Nanobody substitutions against ATP synthase subunit delta

The target is ATP synthase subunit delta from Bacillota.

Target sequence: MTQTADRYGKVLYDLRVPAEDVEQMKAALCAAPQLVKILNDPTLTKEVKHEIIETIFPKSLHNFLKTVSDRRRCDQIDDMLESYRACVRKEKGIVAATLYCVHEPDENQKAQMEQFVRRTYGVNGVEMTVEQQPDLIGGFVLRVGDREFDWSLRGRVRQLQQRLIRR

Starting nanobody, numbered sequentially along the chain: QVQLQESGGGLVQPGGSLRLSCAASGFTFSDDVMYWVRQAPEKGLEWVSVITRKGKHMYYADSVKGRFTVSRDNAKNTLYLQMNSLKPEDAAQYYCAKFSTTSSYGVLLVRGQGTQVTVSS

In silico complex, binder last:
Amino acid sequence: MTQTADRYGKVLYDLRVPAEDVEQMKAALCAAPQLVKILNDPTLTKEVKHEIIETIFPKSLHNFLKTVSDRRRCDQIDDMLESYRACVRKEKGIVAATLYCVHEPDENQKAQMEQFVRRTYGVNGVEMTVEQQPDLIGGFVLRVGDREFDWSLRGRVRQLQQRLIRR
Amino acid sequence: QVQLQESGGGLVQPGGSLRLSCAASGFTFSDDVMYWVRQAPEKGLEWVSVITRKGKHMYYADSVKGRFTVSRDNAKNTLYLQMNSLKPEDAAQYYCAKFSTTSSYGVLLVRGQGTQVTVSS
Repeated sequence: MTQTADRYGKVLYDLRVPAEDVEQMKAALCAAPQLVKILNDPTLTKEVKHEIIETIFPKSLHNFLKTVSDRRRCDQIDDMLESYRACVRKEKGIVAATLYCVHEPDENQKAQMEQFVRRTYGVNGVEMTVEQQPDLIGGFVLRVGDREFDWSLRGRVRQLQQRLIRR
Repeated sequence: QVQLQESGGGLVQPGGSLRLSCAASGFTFSDDVMYWVRQAPEKGLEWVSVITRKGKHMYYADSVKGRFTVSRDNAKNTLYLQMNSLKPEDAAQYYCAKFSTTSSYGVLLVRGQGTQVTVSS
């Protein structure tokens, strides 16, 4: 994420745009990926770009998107949205986490991991993404920011091997 | 309820001309930016042209610039594409399009059934 995209994401957050309008903007960009190319095209006049924005996106986002388009930063909108979401998570006391597993955790296991993260980081909630990683052999690896918590069988096997070597 | 009906396609020799029309209904035509898009076999959807609500400003893809002219008649709810100096690479299904702003499913690109343009020697 660039410093510029982060700055624009914080501006978007400070504008207090309704959350459904931000989701509608994301949906429009996903449905029409060529839209970013058009809005960044230097041969389009400002008037064409502004009319495209006015007819596609919610009114609450018009001034923001016109500014992004006028500065030819529309290719960074995904990063701006990520910065915006980080602001929303911080306001709600929510931290993002990735869970690596061989088999998806049951509801009790997921709740225990979320409670661990809430307690460890002093937050109200956890936004957990699950990714399968079969080479763990079993168990879980939980990544929160730059920290990893390794509860995998792969980790246990490595730990036992180290103990046998160091005796 | 948005209806877009393209017409005017056909078979033409290289260097020839065609004029496509799009009849629009079910929305306030003059309130929308209108688009021409095309799809050739084994290719994705390609944006061809954009025209502003009052028709004062237009955009053309580089591949058609200087050869194609988009226009609209808001009194007749009709969008036009004048295609001159046609090349084999212009052969495609051509669609007029607009974005739907319904909140139930987000923003969708709405297009008609299209009209086929074939360019053969």

All structures and effects on binding described here are computed estimates, and none has been measured.

1. The Tyr35Trp mutant, set against the starting design, is predicted to bind the target about equally well. Tyr35, in the nanobody framework, only grazes target Ile52, Thr55 and Ile56. The larger indole rests against target Ile38 and Ile52, but binder Val50 loses its own contact with Ile52, so the gain and the loss may cancel. The starting sequence remains the working design.

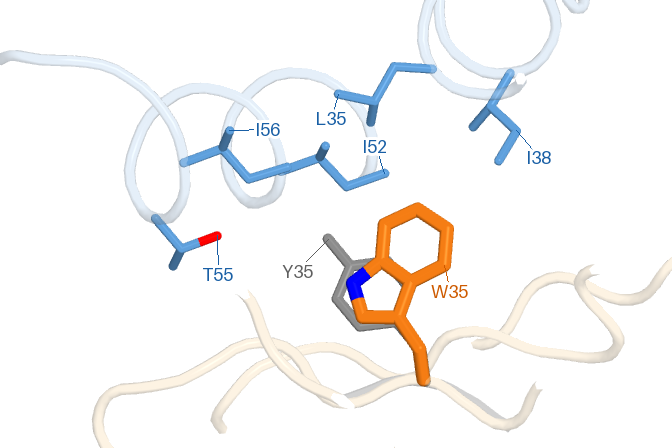
Tyr35Trp near target Leu35, Ile38, Ile52, Thr55 and Ile56, with the old side chain in gray, the new one in orange and target residues in blue. Dashes in these pictures mark polar contacts in a single prediction; the discussion ignores those that don't recur across predictions.

2. Mutant Tyr59Arg behaves in the prediction as a poorer binder than the working design. Tyr59, in CDR2, hydrogen-bonds to target Asp41 and lies against Asp41 and Leu44. Arginine could in principle pair with the aspartate, but the mutant has no reliably placed structure. A long, charged chain may be a poor match beside the leucine. The substitution is dropped.

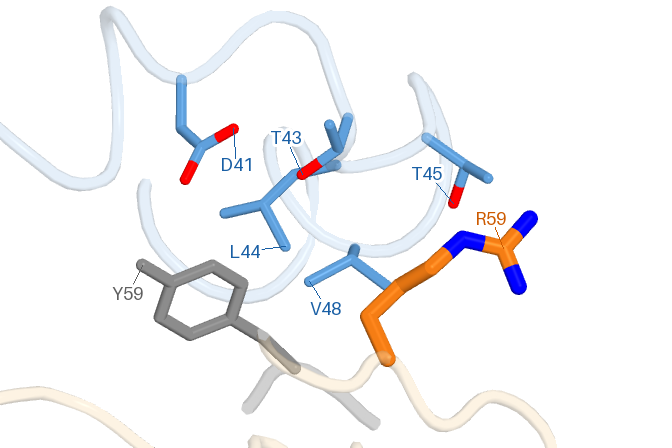
Tyr59Arg beside target Asp41, Thr43, Leu44, Thr45 and Val48.

3. In terms of predicted binding, His57Ser is an improvement over the working design. His57, in CDR2, leans on target Glu47 and Val48. Serine gives up the valine contact but stays against Glu47 and forms a hydrogen bond with it. A small hydroxyl plausibly suits this polar spot better than an imidazole that makes no such bond. His57Ser enters the working design.

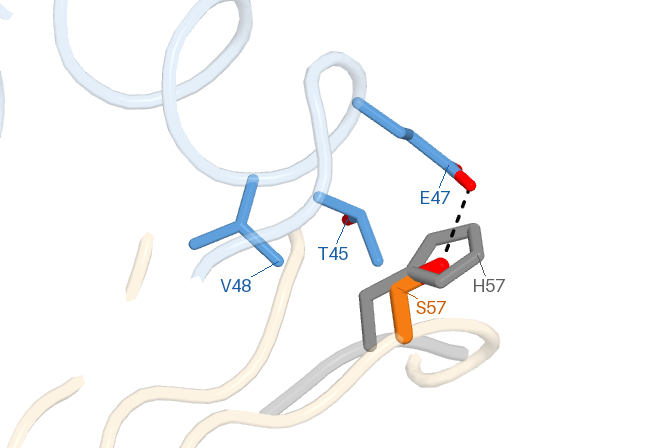
His57Ser with target Thr45, Glu47 and Val48.

4. With Met58Thr, the modelled association with the target seems to hold. Methionine and threonine at this CDR2 position each only brush target Val48, which probably explains why a shorter, more polar side chain makes little difference. The working design keeps Met58.

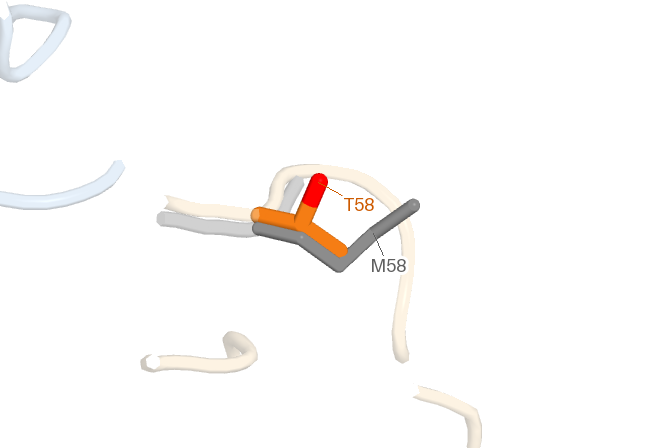
Met58Thr, with no target residue near enough to be drawn.

5. Set against the working design, Arg53Glu is predicted to be a far weaker binder. Arg53, in CDR2, forms salt bridges with target Glu51 and Glu54, makes a backbone hydrogen bond to Glu51, and lies along Glu51 and Thr55. The mutant cannot be positioned with confidence. The likely cause is the charge reversal, which removes the ion pairs and brings a carboxylate up to an acidic patch. Arg53 stays.

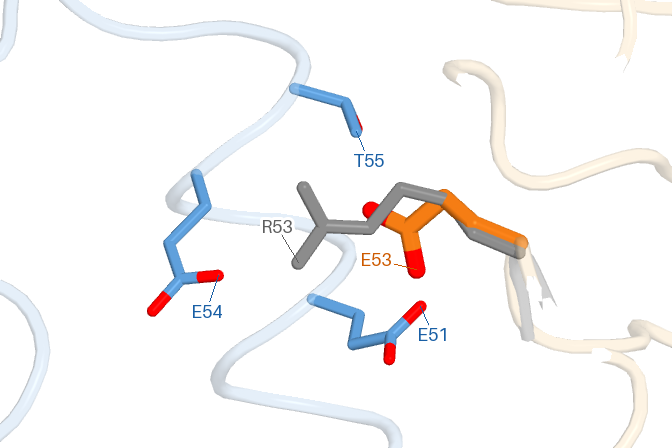
Arg53Glu, laid onto the earlier design's pose, with target Glu51, Glu54 and Thr55.

6. Mutant Val33Asn is modelled as a severely compromised binder. Val33, in CDR1, sits against Glu51, Ile52 and Thr55 on a target helix. Asparagine is not much larger, but its amide needs hydrogen-bond partners that the surface around the isoleucine may not supply. This is an inference from the valine's contacts, since the mutant's placement is uncertain. Val33 is retained.

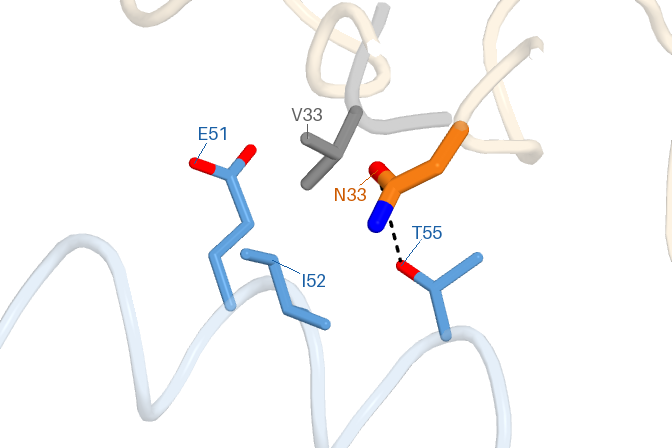
Val33Asn next to target Glu51, Ile52 and Thr55.

7. For computed binding, Tyr59Ser is a step forward from the working design. In the current background, binder Tyr59 touches target Leu44 but no longer bonds to Asp41. Serine keeps the leucine contact and adds a hydrogen bond to the backbone of target Thr45. The surroundings shift too: binder Tyr35 settles against target Ile52, binder Trp47 trades its packing against target Gln34 for packing and a hydrogen bond with Asp41, and binder Phe99 leaves target Ala32. The shorter side chain may let CDR2 sit closer to the target loop. The working design becomes His57Ser/Tyr59Ser.

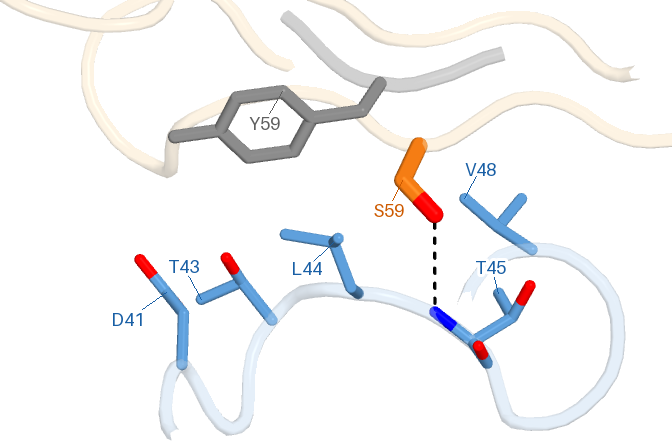
Tyr59Ser beside target Asp41, Thr43, Leu44, Thr45 and Val48.

8. With Val107Met, the predicted association seems to deteriorate. Val107, in CDR3, contacts target Ala28 and Ile56, and methionine keeps these while also reaching Ala32. The contacts therefore do not explain the loss, although ordering a longer, more flexible side chain may carry a cost. Val107 stays.

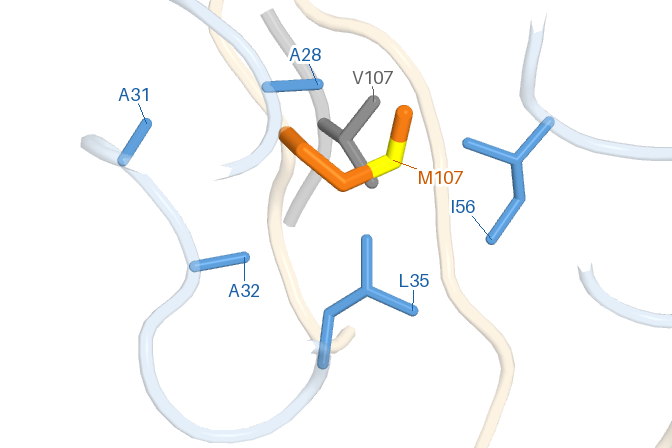
Val107Met among target Ala28, Ala31, Ala32, Leu35 and Ile56.

9. The Tyr105Gln mutant is expected to bind about as well as the working design. Tyr105, in CDR3, rests on target Gln24, whereas glutamine only skims target Ala31. Binder Phe99 also loses its contact with target Gln34. The lost contacts appear to contribute little, and the substitution is not carried forward.

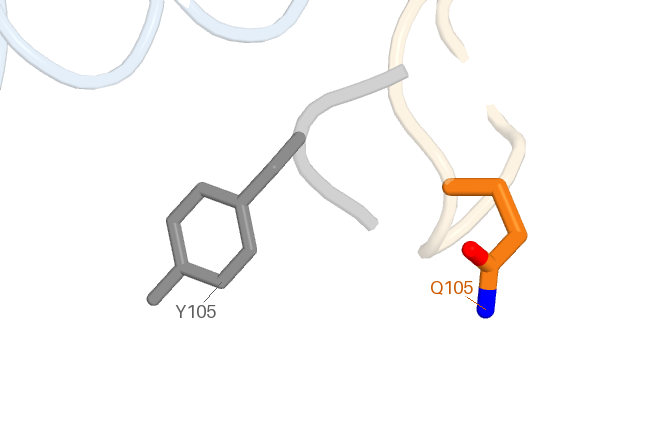
Tyr105Gln, with the old binder laid onto the new pose and no target residue close enough to show.

10. Mutant Phe99Val behaves in the prediction as a much poorer binder. The ring of Phe99, in CDR3, spans target Gln34, Leu35, Ile38 and Ile56, and valine reaches only Ile56. Binder Val33 also comes away from target Ile52, and binder Trp47 loses its packing and hydrogen bond with target Asp41. The ring appears to fill a largely hydrophobic site and help seat the rest of the interface, a role for which valine is probably too small. Phe99 is kept.

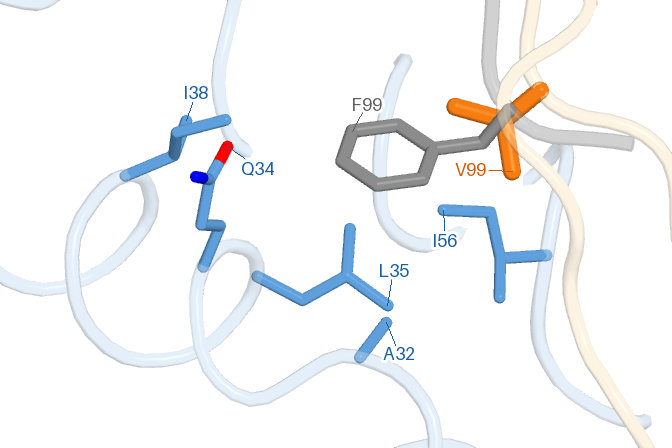
Phe99Val with target Ala32, Gln34, Leu35, Ile38 and Ile56.

11. In terms of predicted binding, Val33Asn, now made on His57Ser/Tyr59Ser, is a large step backward. Binder Val33 here contacts target Glu51 and Ile52, and the mutant again has no dependable placement. The same result in a second background supports the idea that this site disfavors a polar amide. The working design is unchanged.

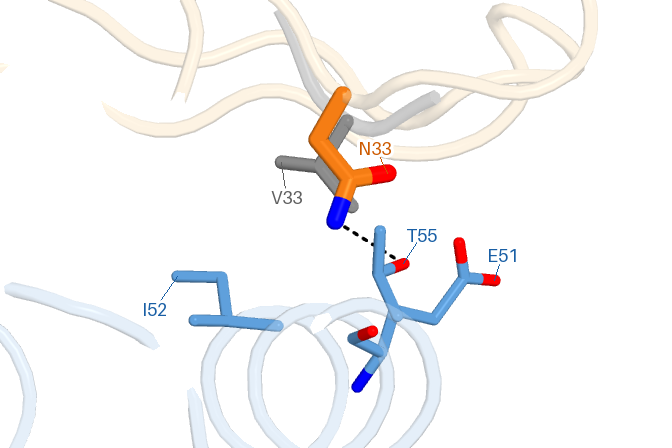
Val33Asn near target Glu51, Ile52 and Thr55.

12. With Tyr105Gly, the computed association seems to be maintained. Removing the side chain ends its contact with target Gln24 and leaves only a glancing approach to target Ala27 and Ala28, while binder Phe99 again parts from target Gln34. Tolerance of glycine suggests that this CDR3 side chain adds little to the interface. Tyr105 remains.

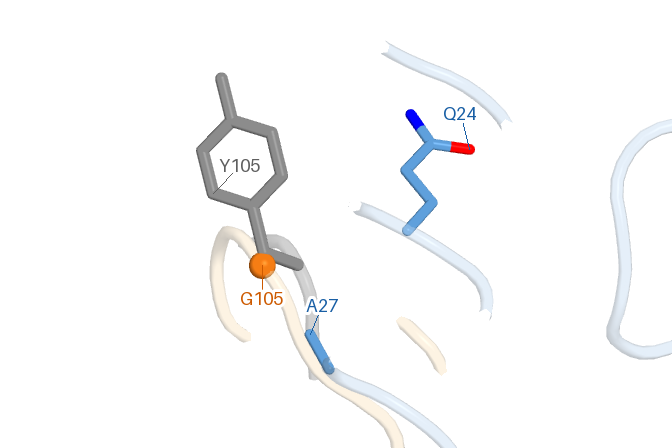
Tyr105Gly with target Gln24 and Ala27.

13. The Val33Tyr mutant, compared with the working design, is a far weaker binder in the prediction. Binder Val33 fits against target Glu51 and Ile52, but no trustworthy arrangement emerges with tyrosine, whose ring is probably too bulky for the space. Together with the asparagine results, this points to a need for a side chain that is both compact and nonpolar. The substitution is dropped.

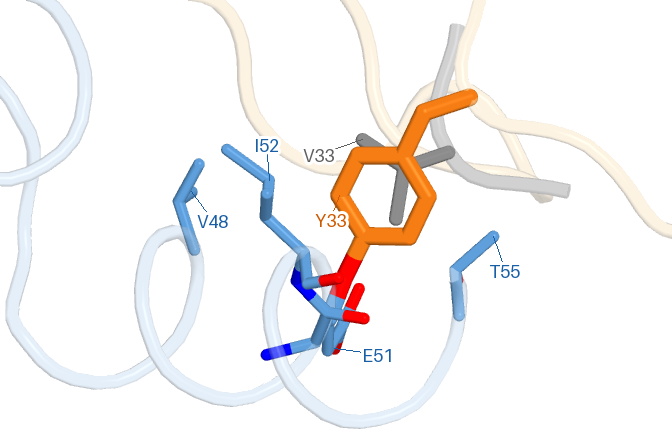
Val33Tyr beside target Val48, Glu51, Ile52 and Thr55.

14. Mutant Tyr105Phe is modelled as a binder equivalent to the working design. Without its hydroxyl, the ring no longer rests on target Gln24 and makes only marginal contact with target Ala31. An aromatic ring, an amide and no side chain at all thus fare alike here. The working design keeps Tyr105.

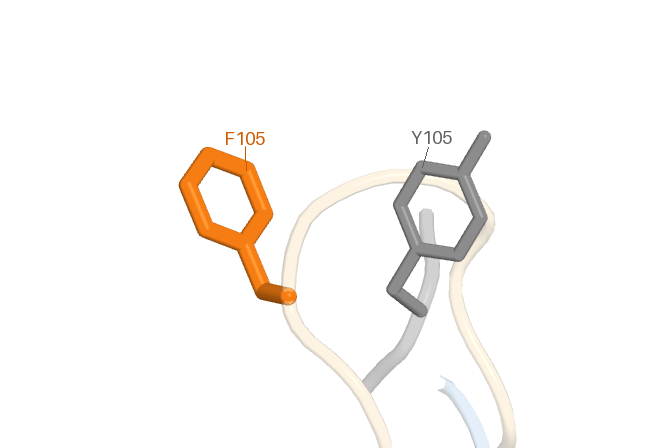
Tyr105Phe, with the old binder superimposed on the new pose and no target residue within drawing range.

15. For predicted binding, Thr52Arg is a major setback relative to the working design. Thr52, in CDR2, is tucked against target Val48 and Glu51. Although target Glu47 and Glu51 offer opposite charges nearby, the arginine mutant cannot be placed reliably. Lack of room in this close-fitting spot may outweigh any charge attraction. Thr52 stays.

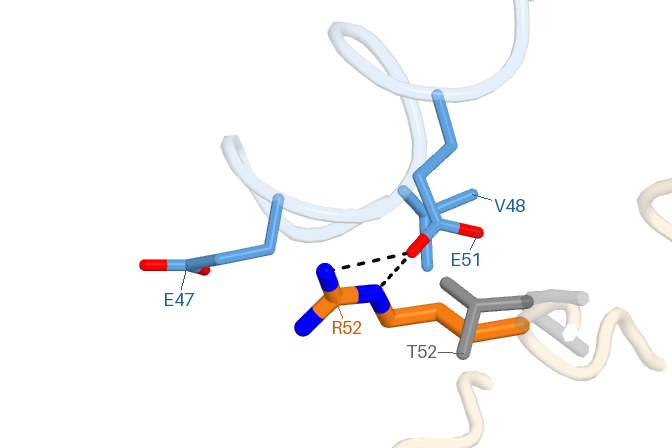
Thr52Arg with target Glu47, Val48 and Glu51.

16. With Tyr35Trp, now made on His57Ser/Tyr59Ser, the predicted association seems to improve. Tyrosine and tryptophan at this framework position both lie against target Ile38 and Ile52, so the changes in contact partners occur elsewhere. Binder Val50 gains target Leu44 and binder Ser57 hydrogen-bonds to target Thr45, while binder Trp47 gives up its bond and packing with target Asp41. The same substitution is neutral in mutant 1, which suggests that the CDR2 serines allow a fit that makes better use of the indole, though their separate roles in this are not isolated. The working design becomes Tyr35Trp/His57Ser/Tyr59Ser.

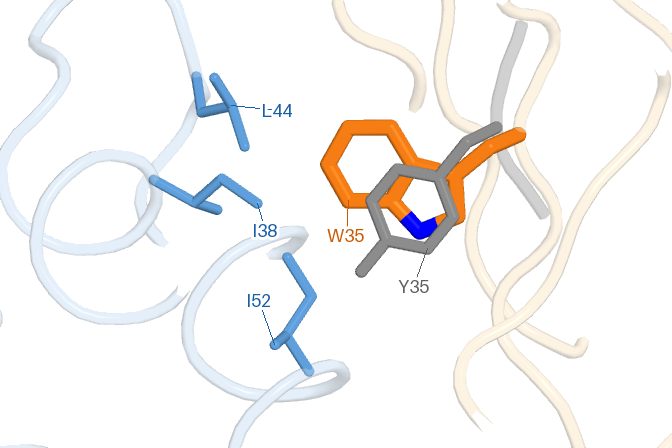
Tyr35Trp with target Ile38, Leu44 and Ile52.

17. The Ser59Tyr reversion, set against the working design, is predicted to bind far more weakly. Tyrosine keeps the contact with target Leu44 and bonds to target Asp41, but the hydrogen bond to the Thr45 backbone disappears. Nearby, binder Trp47 loses target Thr43, binder Val50 loses Leu44, and binder Ser57 loses its bond to Thr45. A new contact between binder Phe99 and target Ala32 does not compensate. The bulky ring seems to hold its neighbors away from the target loop. Ser59 is retained.

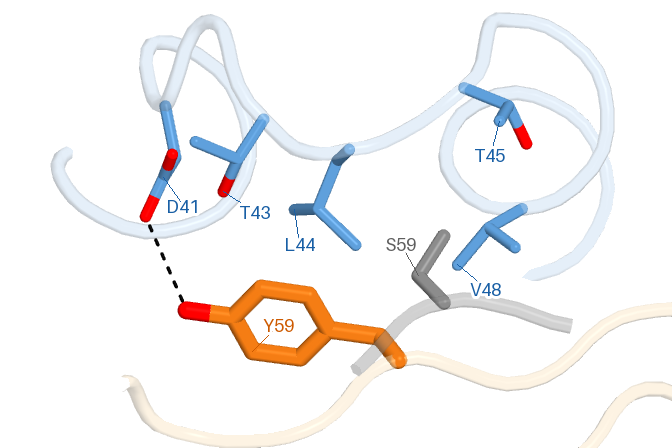
Ser59Tyr beside target Asp41, Thr43, Leu44, Thr45 and Val48.

18. Mutant Ser57His behaves in the prediction much like the working design. Binder Ser57 hydrogen-bonds to target Thr45, whereas histidine leans on target Glu47. The advantage of serine in mutant 3 therefore appears to depend on context, and may fade once Ser59 and Trp35 are in place on the binder. The working design keeps Ser57.

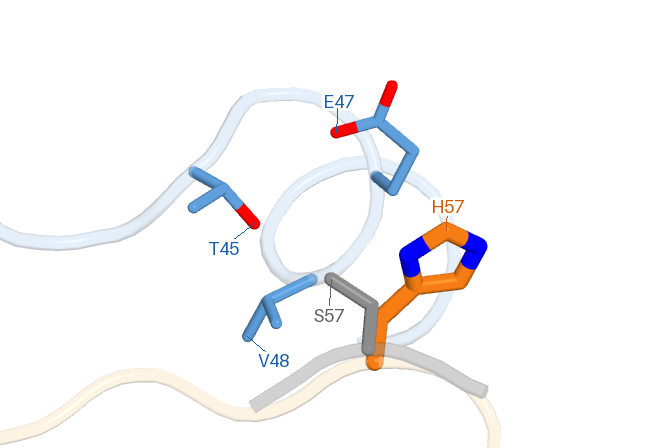
Ser57His with target Thr45, Glu47 and Val48.

The best design overall is Tyr35Trp/His57Ser/Tyr59Ser. It is predicted to bind far better than the starting nanobody, and its interface is modelled with confidence.

Final sequence: QVQLQESGGGLVQPGGSLRLSCAASGFTFSDDVMWWVRQAPEKGLEWVSVITRKGKSMSYADSVKGRFTVSRDNAKNTLYLQMNSLKPEDAAQYYCAKFSTTSSYGVLLVRGQGTQVTVSS

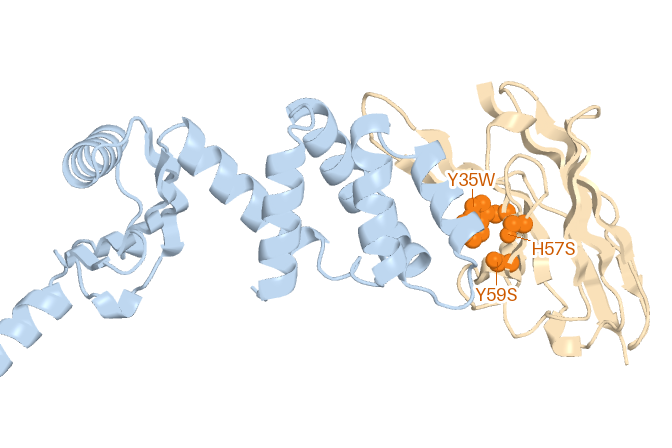
The whole final complex, with the target in pale blue, the binder in pale orange and the side chains that differ from the start as orange spheres.

The predictions favor a binder that covers the target's hydrophobic helical surface with aromatic rings. Binder Phe99 lies over target Leu35, Ile38 and Ile56, and binder Trp35 over Ile38 and Ile52, with tryptophan outdoing tyrosine only in the background carrying the CDR2 serines. Close against target Val48, Glu51 and Ile52, they favor compact side chains, namely binder Val33 and Thr52, with the positive charge of binder Arg53 facing target Glu51 and Glu54. At the target loop around Leu44 and Thr45, they favor a small hydrogen-bonding residue, serine, at binder position 59. Serine at binder position 57 is a less consistent preference, and positions 58 and 105 tolerate every substitution tried.

The changes to avoid on the binder, according to the predictions, are an acid at 53, a polar or bulky residue at 33, arginine at 52, a small replacement for the ring at 99, tyrosine or arginine at 59, and methionine in place of valine at 107.